Engineer: The target is small ribosomal subunit protein bS16 from Campylobacter jejuni: MTVIRLTRMGRTKRPFYRIVVTDSRKRRDGGWIESIGYYNPMVEPEVIKVDAERLAYWKSVGAKLSDKVASITSK

The starting nanobody, numbered sequentially like the target, is: QVQLVESGGGLVQPRGSLRLSCAASGFISSIIYISWYRQAPGKEREMVSTIFMEDDDTNYSDSVKGRFTISRDNAKNTVYLHMNSLKPEDTAVYYCNALAGYRSPWGQGTQVTVSS

A model of the two together, with the target as the first chain:
Amino acid sequence: MTVIRLTRMGRTKRPFYRIVVTDSRKRRDGGWIESIGYYNPMVEPEVIKVDAERLAYWKSVGAKLSDKVASITSK
Amino acid sequence: QVQLVESGGGLVQPRGSLRLSCAASGFISSIIYISWYRQAPGKEREMVSTIFMEDDDTNYSDSVKGRFTISRDNAKNTVYLHMNSLKPEDTAVYYCNALAGYRSPWGQGTQVTVSS
């Protein structure tokens, strides 16, 4: 199943996330199909950058958004 | 718009050392971080180490902590992976990857082979 989820690039005390399209059966590290953005929660206002065209495409072909990705991309 | 070129791979004996280079060119001010990944034959690509451009903060996978060090030289727009205490299981093609705005370019990779 194709999913859009976060993969953490930062340390525990300094979270930084990449937004990736991946197969839900794959391990989290390096197994993604496409990187479509990033999320930095450590700045105010927080930074959410998503390639809207790629997001729309993957949604149109049935990719499922994780709850967190759905939440941050609805803003 | 950002290009990455890896170099420095080769054949090395166990417990040996090697330094890989990832040279960045193009719109380098857009780079948020550079990561090293590796892929061994028949295995999934895995993250090795990451360095953030803003503050040189670093992260390492558990499999390389204490043996590998990531660093950079701003004057040369180059990120290094210093590999020490190399093991046969470190044999892989090593790739650098950048997060540059919305884009995530890869280099072409450099082969590291640790003899058994």

Analyst: All structures and binding effects here are computed, not measured.

Engineer: Take S35Y+E54H+R103I. Binder Ser35 grazes target Met9, Glu54 grazes target Arg14, and Arg103 has no steady partner. Is weaker binding predicted than at the start?

Analyst: Yes, weaker binding is predicted, with no reliable pose. Tyrosine may be too bulky at 35, though no swap is isolated. The start remains the current lead.

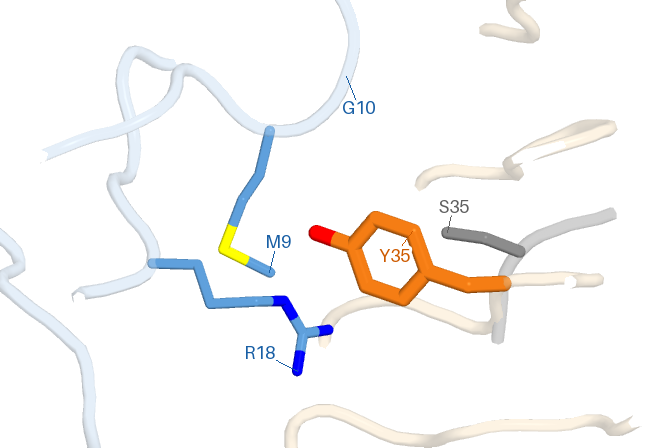
S35Y near target Met9, Gly10 and Arg18, with the old side chain gray, the new orange and target residues blue. In every panel, a dashed line is a polar contact in that particular model; the text counts only contacts that most of the models share.

Engineer: Binder Asp57 salt-bridges target Arg11 and Arg14, while Leu99 rests against target Phe16, Arg18 and Tyr38. Is D57F+L99V less sticky?

Analyst: Less sticky, by prediction, and its placement is uncertain. Phenylalanine cannot pair with those charges, and valine may fall short.

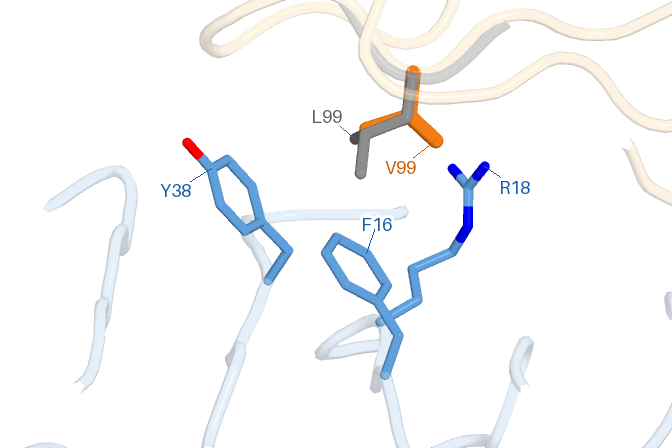
L99V, overlaid on the earlier pose, with target Phe16, Arg18 and Tyr38.

Engineer: Binder Tyr33 and Phe52 cover target Met9 and Phe16; Tyr33 and Asn97 hydrogen-bond target Arg18. Is binding worse or better with Y33R+F52T+N97I?

Analyst: Predicted worse, without a dependable pose. Arginine may repel target Arg18, and threonine offers less nonpolar surface.

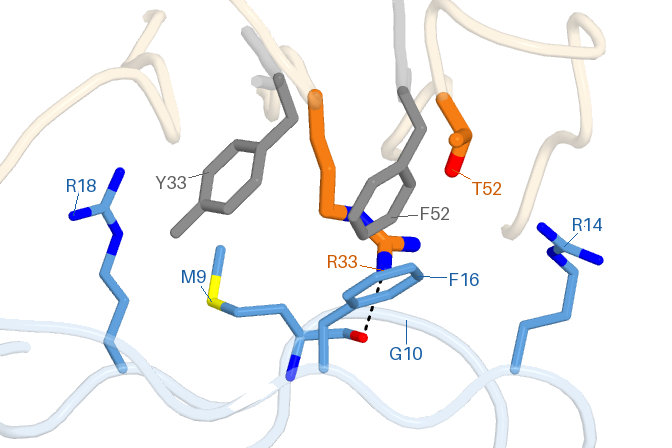
Y33R+F52T with target Met9, Phe16 and Arg18.

Engineer: Binder Ile32 contacts target Phe16 and Tyr38, Gly101 brushes that tyrosine, and Asp55 pairs with target Arg14. Is binding preserved in I32P+D55Y+G101I+R103N?

Analyst: No, it's predicted to drop, and the docking is unclear. An acid disappears, while adding proline and removing glycine could distort the loops.

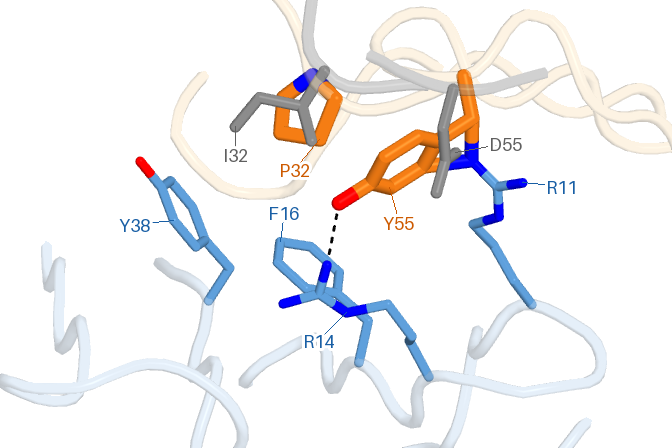
D55Y+I32P with target Arg11, Arg14, Phe16 and Tyr38.

Engineer: Binder Asn59 hydrogen-bonds target Met9's backbone, and Tyr102 lies against target Lys49, Val50 and Asp51. True or false: N59R+Y102F favors binding.

Analyst: False; it's expected to disfavor binding, with no settled pose. Asn59 also touches target Arg11, which might repel an arginine.

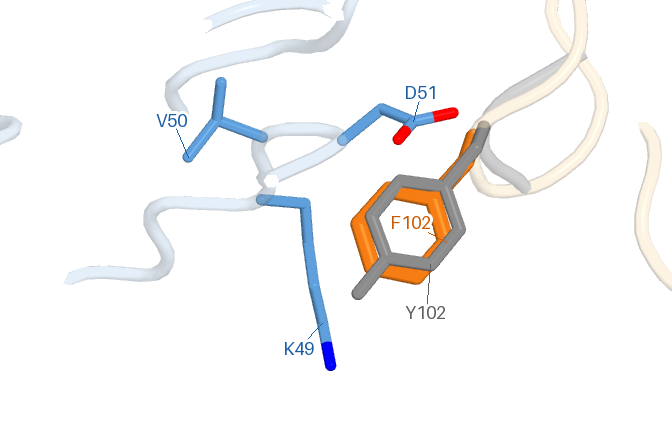
Y102F with target Lys49, Val50 and Asp51.

Engineer: Report the expected outcome of Y33T+D55F+N59T+L99Y, which alters binder residues facing target Met9, Arg14 and Phe16.

Analyst: Likely impaired, with no trustworthy geometry. Losing the salt bridge to target Arg14 while reshaping the nonpolar contacts may be too much.

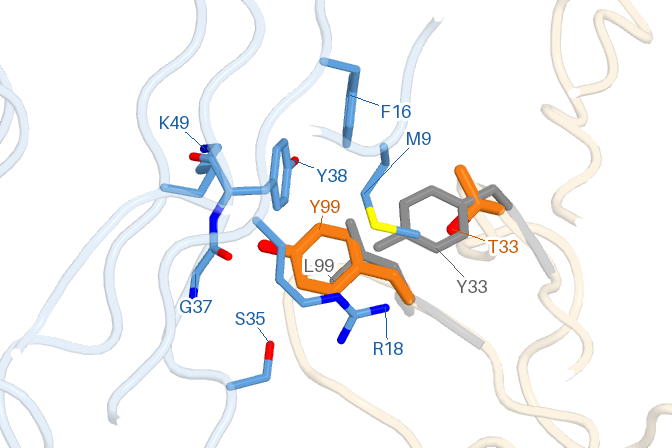
L99Y+Y33T, overlaid on the earlier pose, with target Met9, Phe16, Arg18 and Tyr38.

Engineer: Binder Ile32 meets target Phe16 and Tyr38, and Thr50 skims target Met9. Is I32L+T50R expected to bind less well?

Analyst: Yes, weaker binding is predicted, and no clear pose emerges. A long, charged arginine probably suits methionine poorly, though leucine's different branching could also matter.

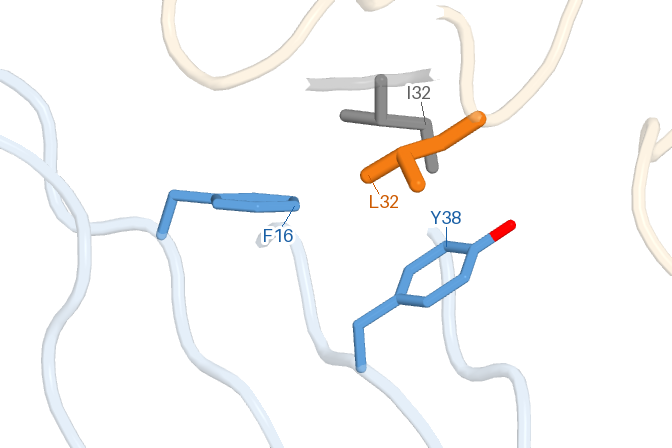
I32L with target Phe16 and Tyr38.

Engineer: I32D+E54K+D57N+Y102N changes binder residues facing target Phe16, Arg14 and Val50. Does stickiness fall?

Analyst: It's predicted to, leaving the pose unresolved. Acids vanish beside the target's arginines and nonpolar contacts turn polar; either could hurt.

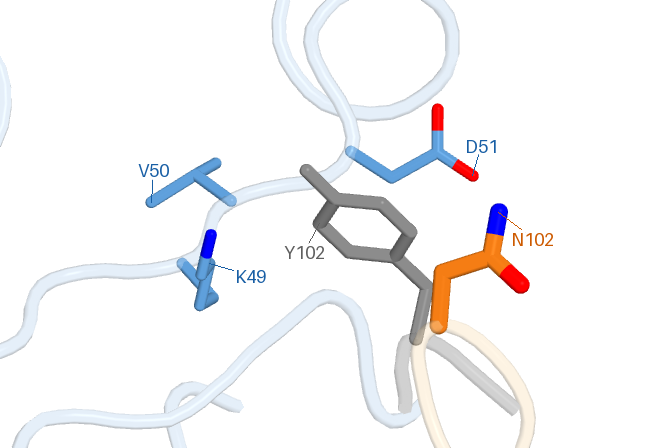
Y102N, overlaid on the earlier pose, with target Lys49, Val50 and Asp51.

Engineer: Binder Tyr33 and Leu99 both touch target Phe16 and Arg18, which Ala98 just reaches. Is Y33K+A98F+L99S worse or better?

Analyst: Worse in the model, with no convincing placement. Lysine brings like charge toward target Arg18, and serine probably leaves target Phe16 uncovered.

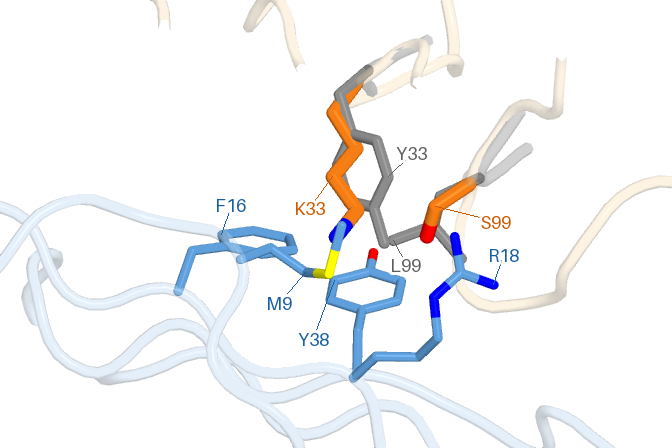
Y33K+L99S, overlaid on the earlier pose, with target Met9, Phe16, Arg18 and Tyr38.

Engineer: Binder Phe52 sits on target Met9, Gly10 and Phe16, and Asn97 bonds to target Arg18. Does F52Y+N97W+R103L preserve binding?

Analyst: No, predicted binding falls and the pose is doubtful. Tryptophan cannot accept asparagine's hydrogen bond, and tyrosine's hydroxyl may crowd the patch.

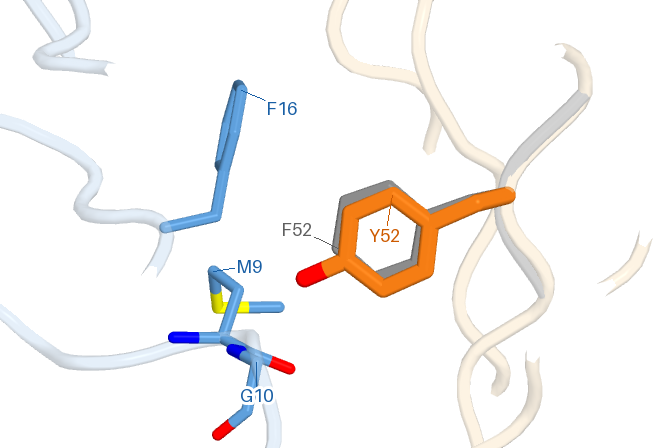
F52Y, overlaid on the earlier pose, with target Met9, Gly10 and Phe16.

Engineer: Binder Ser35, Asp55 and Leu99 face target Met9, Arg14 and Phe16 respectively. True or false: S35R+D55E+L99I favors binding.

Analyst: False; predicted binding suffers, with no firm pose. Two swaps are conservative, so arginine on this basic surface is the natural suspect, though unproven.

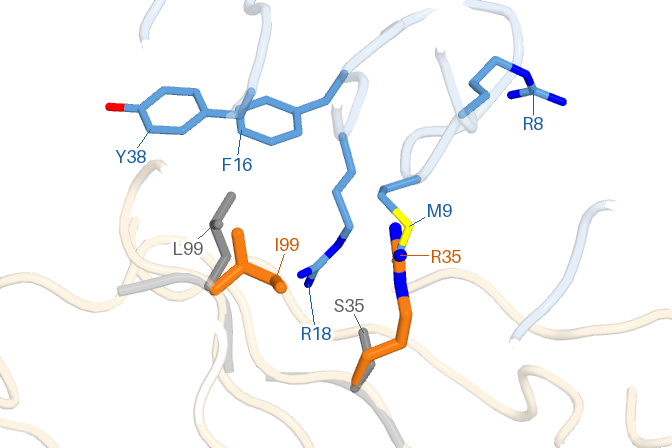
L99I+S35R, overlaid on the earlier pose, with target Arg8, Met9, Phe16 and Arg18.

Engineer: Report the expected outcome of I32T+G101H, where both original binder residues reach target Tyr38, glycine only faintly.

Analyst: Likely impaired, and the complex is poorly defined. Threonine offers the aromatic ring less to pack against, and histidine may not fit glycine's place.

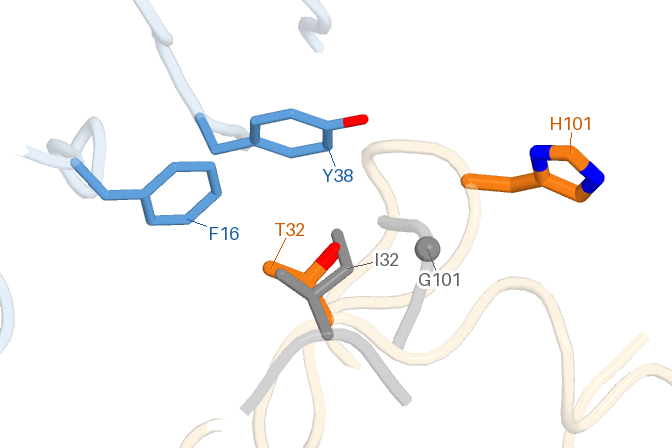
I32T+G101H with target Phe16 and Tyr38.

Engineer: Binder Ala98 borders target Arg18, and Tyr102 covers target Lys49 through Asp51. Is weaker binding predicted for A98K+Y102Q?

Analyst: Yes, that's the prediction, with no credible pose. Charge repulsion from lysine or poorer packing by glutamine could explain it.

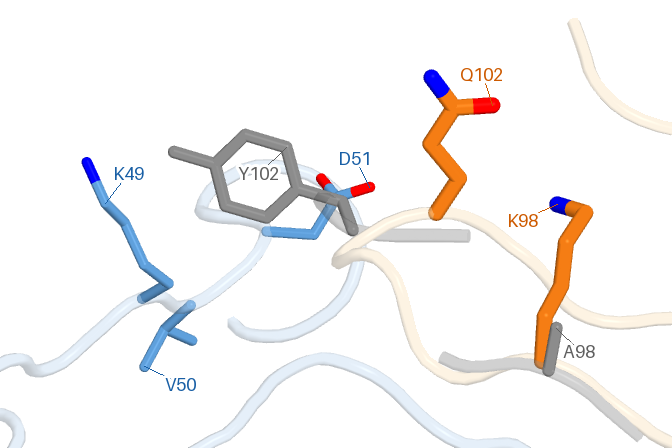
Y102Q+A98K, overlaid on the earlier pose, with target Lys49, Val50 and Asp51.

Engineer: Binder Thr50 and Thr58 only brush target Met9 and Arg11. With T50V+T58W+Y102F+R103N, is the binder less sticky?

Analyst: No, it's predicted to be stickier and becomes the current lead. Binder Val50 packs against target Met9, Trp58 lies along target Arg11 and adds a backbone hydrogen bond, and Phe102 also reaches target Gly37. Asn103 has no steady partner, while Asn59 gains a bond to target Gly10's backbone. Fuller packing plausibly helps, but credit is shared, and Y102F and R103N each appeared in mutants predicted to be worse.

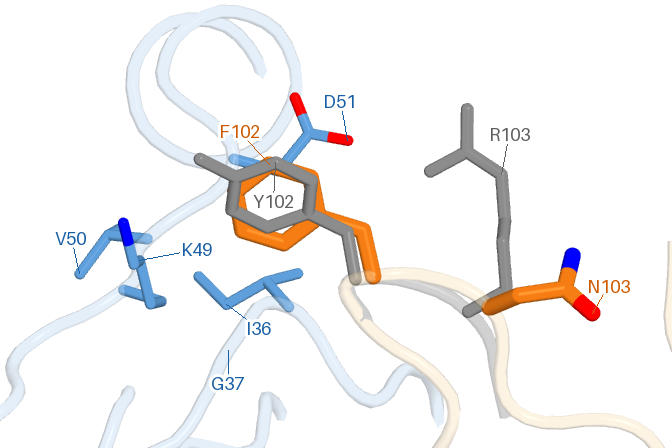
Y102F+R103N with target Gly37, Lys49, Val50 and Asp51.

Engineer: In this lead, binder Ile32 and Gly101 still face target Tyr38, and Asp57 bridges target Arg11 and Arg14. Is I32L+D57S+G101S worse or better?

Analyst: Far worse by prediction, with no dependable docking. Serine gives up those salt bridges, a plausible cause, though both other swaps may contribute.

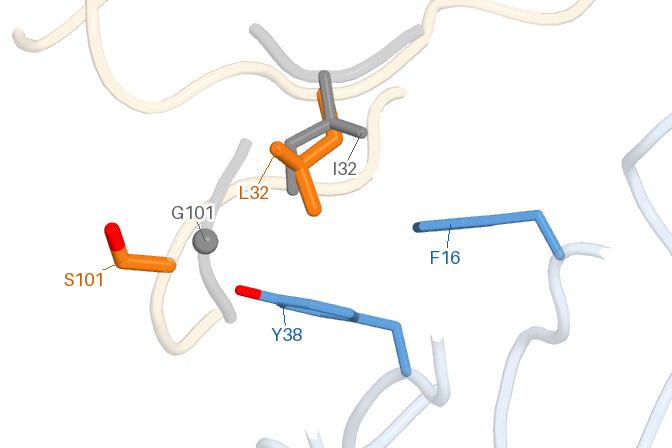
I32L+G101S with target Phe16 and Tyr38.

Engineer: S35D+D57E+A98W changes that same aspartate, plus binder residues grazing target Met9 and Arg18. Is binding preserved?

Analyst: No, predicted binding is reduced, and the pose shifts. Binder Asp35 gains a salt bridge to target Arg18, but Glu57 trades its salt bridges for backbone bonds to target Arg11 and Thr12. Trp98 finds no steady partner, and binder Trp58 and Asn59 lose bonds to the target backbone. Keeping the charge at 57 apparently doesn't guarantee the geometry.

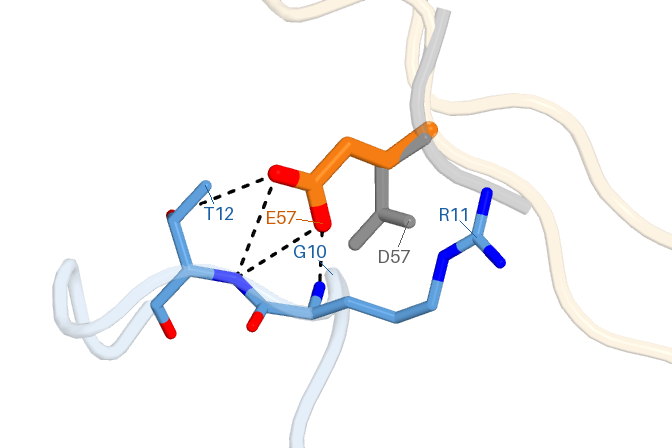
D57E with target Gly10, Arg11 and Thr12, the old binder overlaid on the new pose.

Engineer: Binder Tyr33 contacts target Met9 and Phe16 and hydrogen-bonds target Arg18; Trp58 lies along target Arg11. True or false: Y33L+W58K favors binding.

Analyst: True, by a large predicted margin, making it the current lead. Binder Leu33 keeps target Met9 and Phe16 but releases Arg18, and Lys58 only grazes target Arg11. Elsewhere, binder Tyr37 hydrogen-bonds target Trp32, and Phe52 and Asp57 gain packing on target Arg14 and Arg11 respectively. Leucine may let the surfaces settle better, but the contacts don't fully explain the gain or separate the swaps.

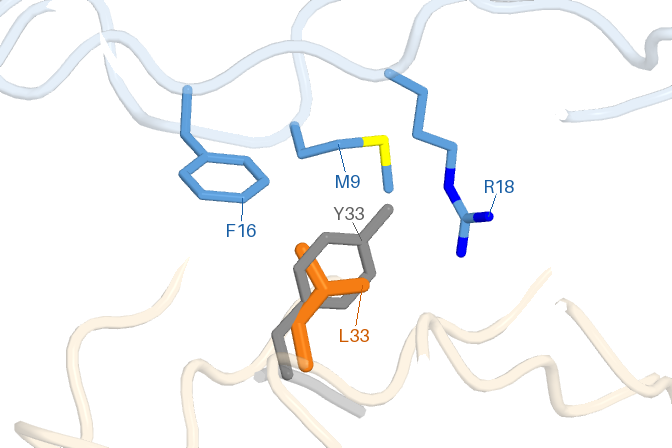
Y33L with target Met9, Phe16 and Arg18.

Engineer: Binder Ile32 touches target Phe16 and Tyr38, and Ser104 hydrogen-bonds target Arg18. Report the expected outcome of I32T+S104D.

Analyst: Likely impaired relative to the current lead. Binder Thr32 loses target Tyr38, and Asp104, despite its charge, has no steady partner. Binder Tyr37 and Arg45 lose bonds to target Trp32 and Gly31, and new contacts elsewhere apparently don't compensate.

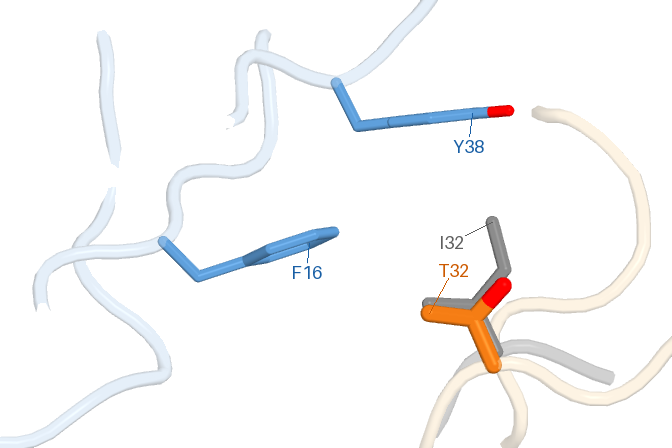
I32T with target Phe16 and Tyr38.

Engineer: Binder Ser35 skims target Met9 and Arg18, Lys58 skims target Arg11, and Phe102 covers target Lys49 through Asp51. Is S35T+K58F+F102L expected to bind less well?

Analyst: No, better binding is predicted, so all three swaps are kept. Binder Thr35 hydrogen-bonds target Arg18, Phe58 packs along target Arg11, and Leu102 retains the old partners. Binder Glu54 gains a salt bridge to target Arg14, though Asp57 loses packing on target Arg11. A compact hydroxyl and an aromatic ring plausibly suit these arginines, but neither is isolated.

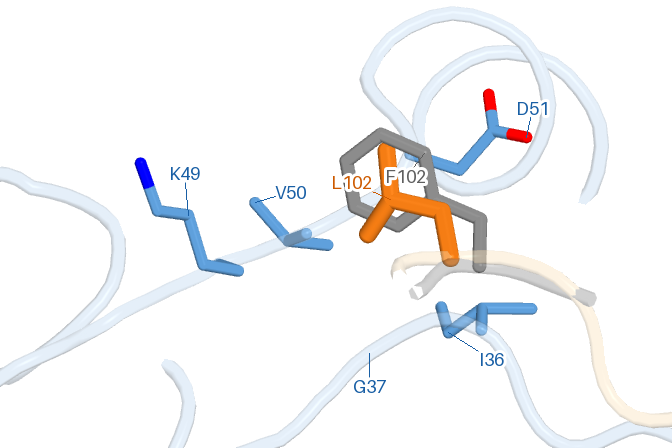
F102L with target Gly37, Lys49, Val50 and Asp51.

Engineer: Which design is best overall?

Analyst: That last mutant, predicted to bind far better than the start, with a confidently modelled interface. It carries Y33L+S35T+T50V+T58F+Y102L+R103N: QVQLVESGGGLVQPRGSLRLSCAASGFISSIILITWYRQAPGKEREMVSVIFMEDDDFNYSDSVKGRFTISRDNAKNTVYLHMNSLKPEDTAVYYCNALAGLNSPWGQGTQVTVSS

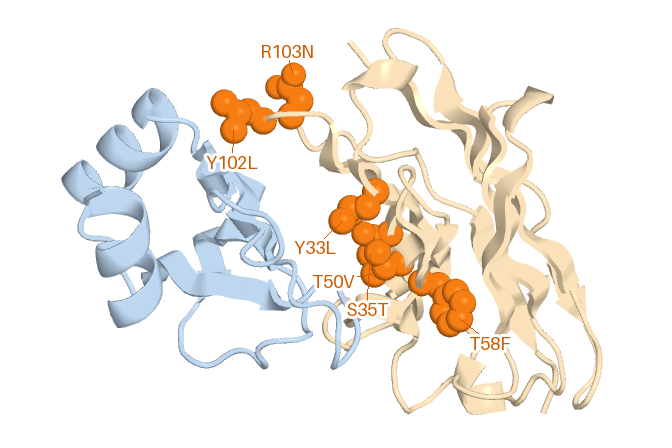
The final complex, target pale blue and binder pale orange, with side chains changed from the start as orange spheres.

Engineer: What does this target want from a binder?

Analyst: The predictions favor nonpolar cover for target Met9, Phe16 and Tyr38, from binder Ile32, Leu33, Val50, Phe52 and Leu99, with leucine or phenylalanine at 102 against target Lys49 through Asp51. Target Arg11 and Arg14 suit binder acids at 54, 55 and 57, with Phe58 alongside and Asn59 bonding the nearby backbone. Target Arg18 takes neutral hydrogen bonds from binder Thr35, Asn97 and Ser104, while framework Tyr37 and Trp106 hold target Trp32.

The predictions disfavor positive charge near target Arg18, bulk at binder 35 or 98, and replacing binder Ile32, Asp57 or Leu99. Every mutant combines swaps, so these preferences remain inferences.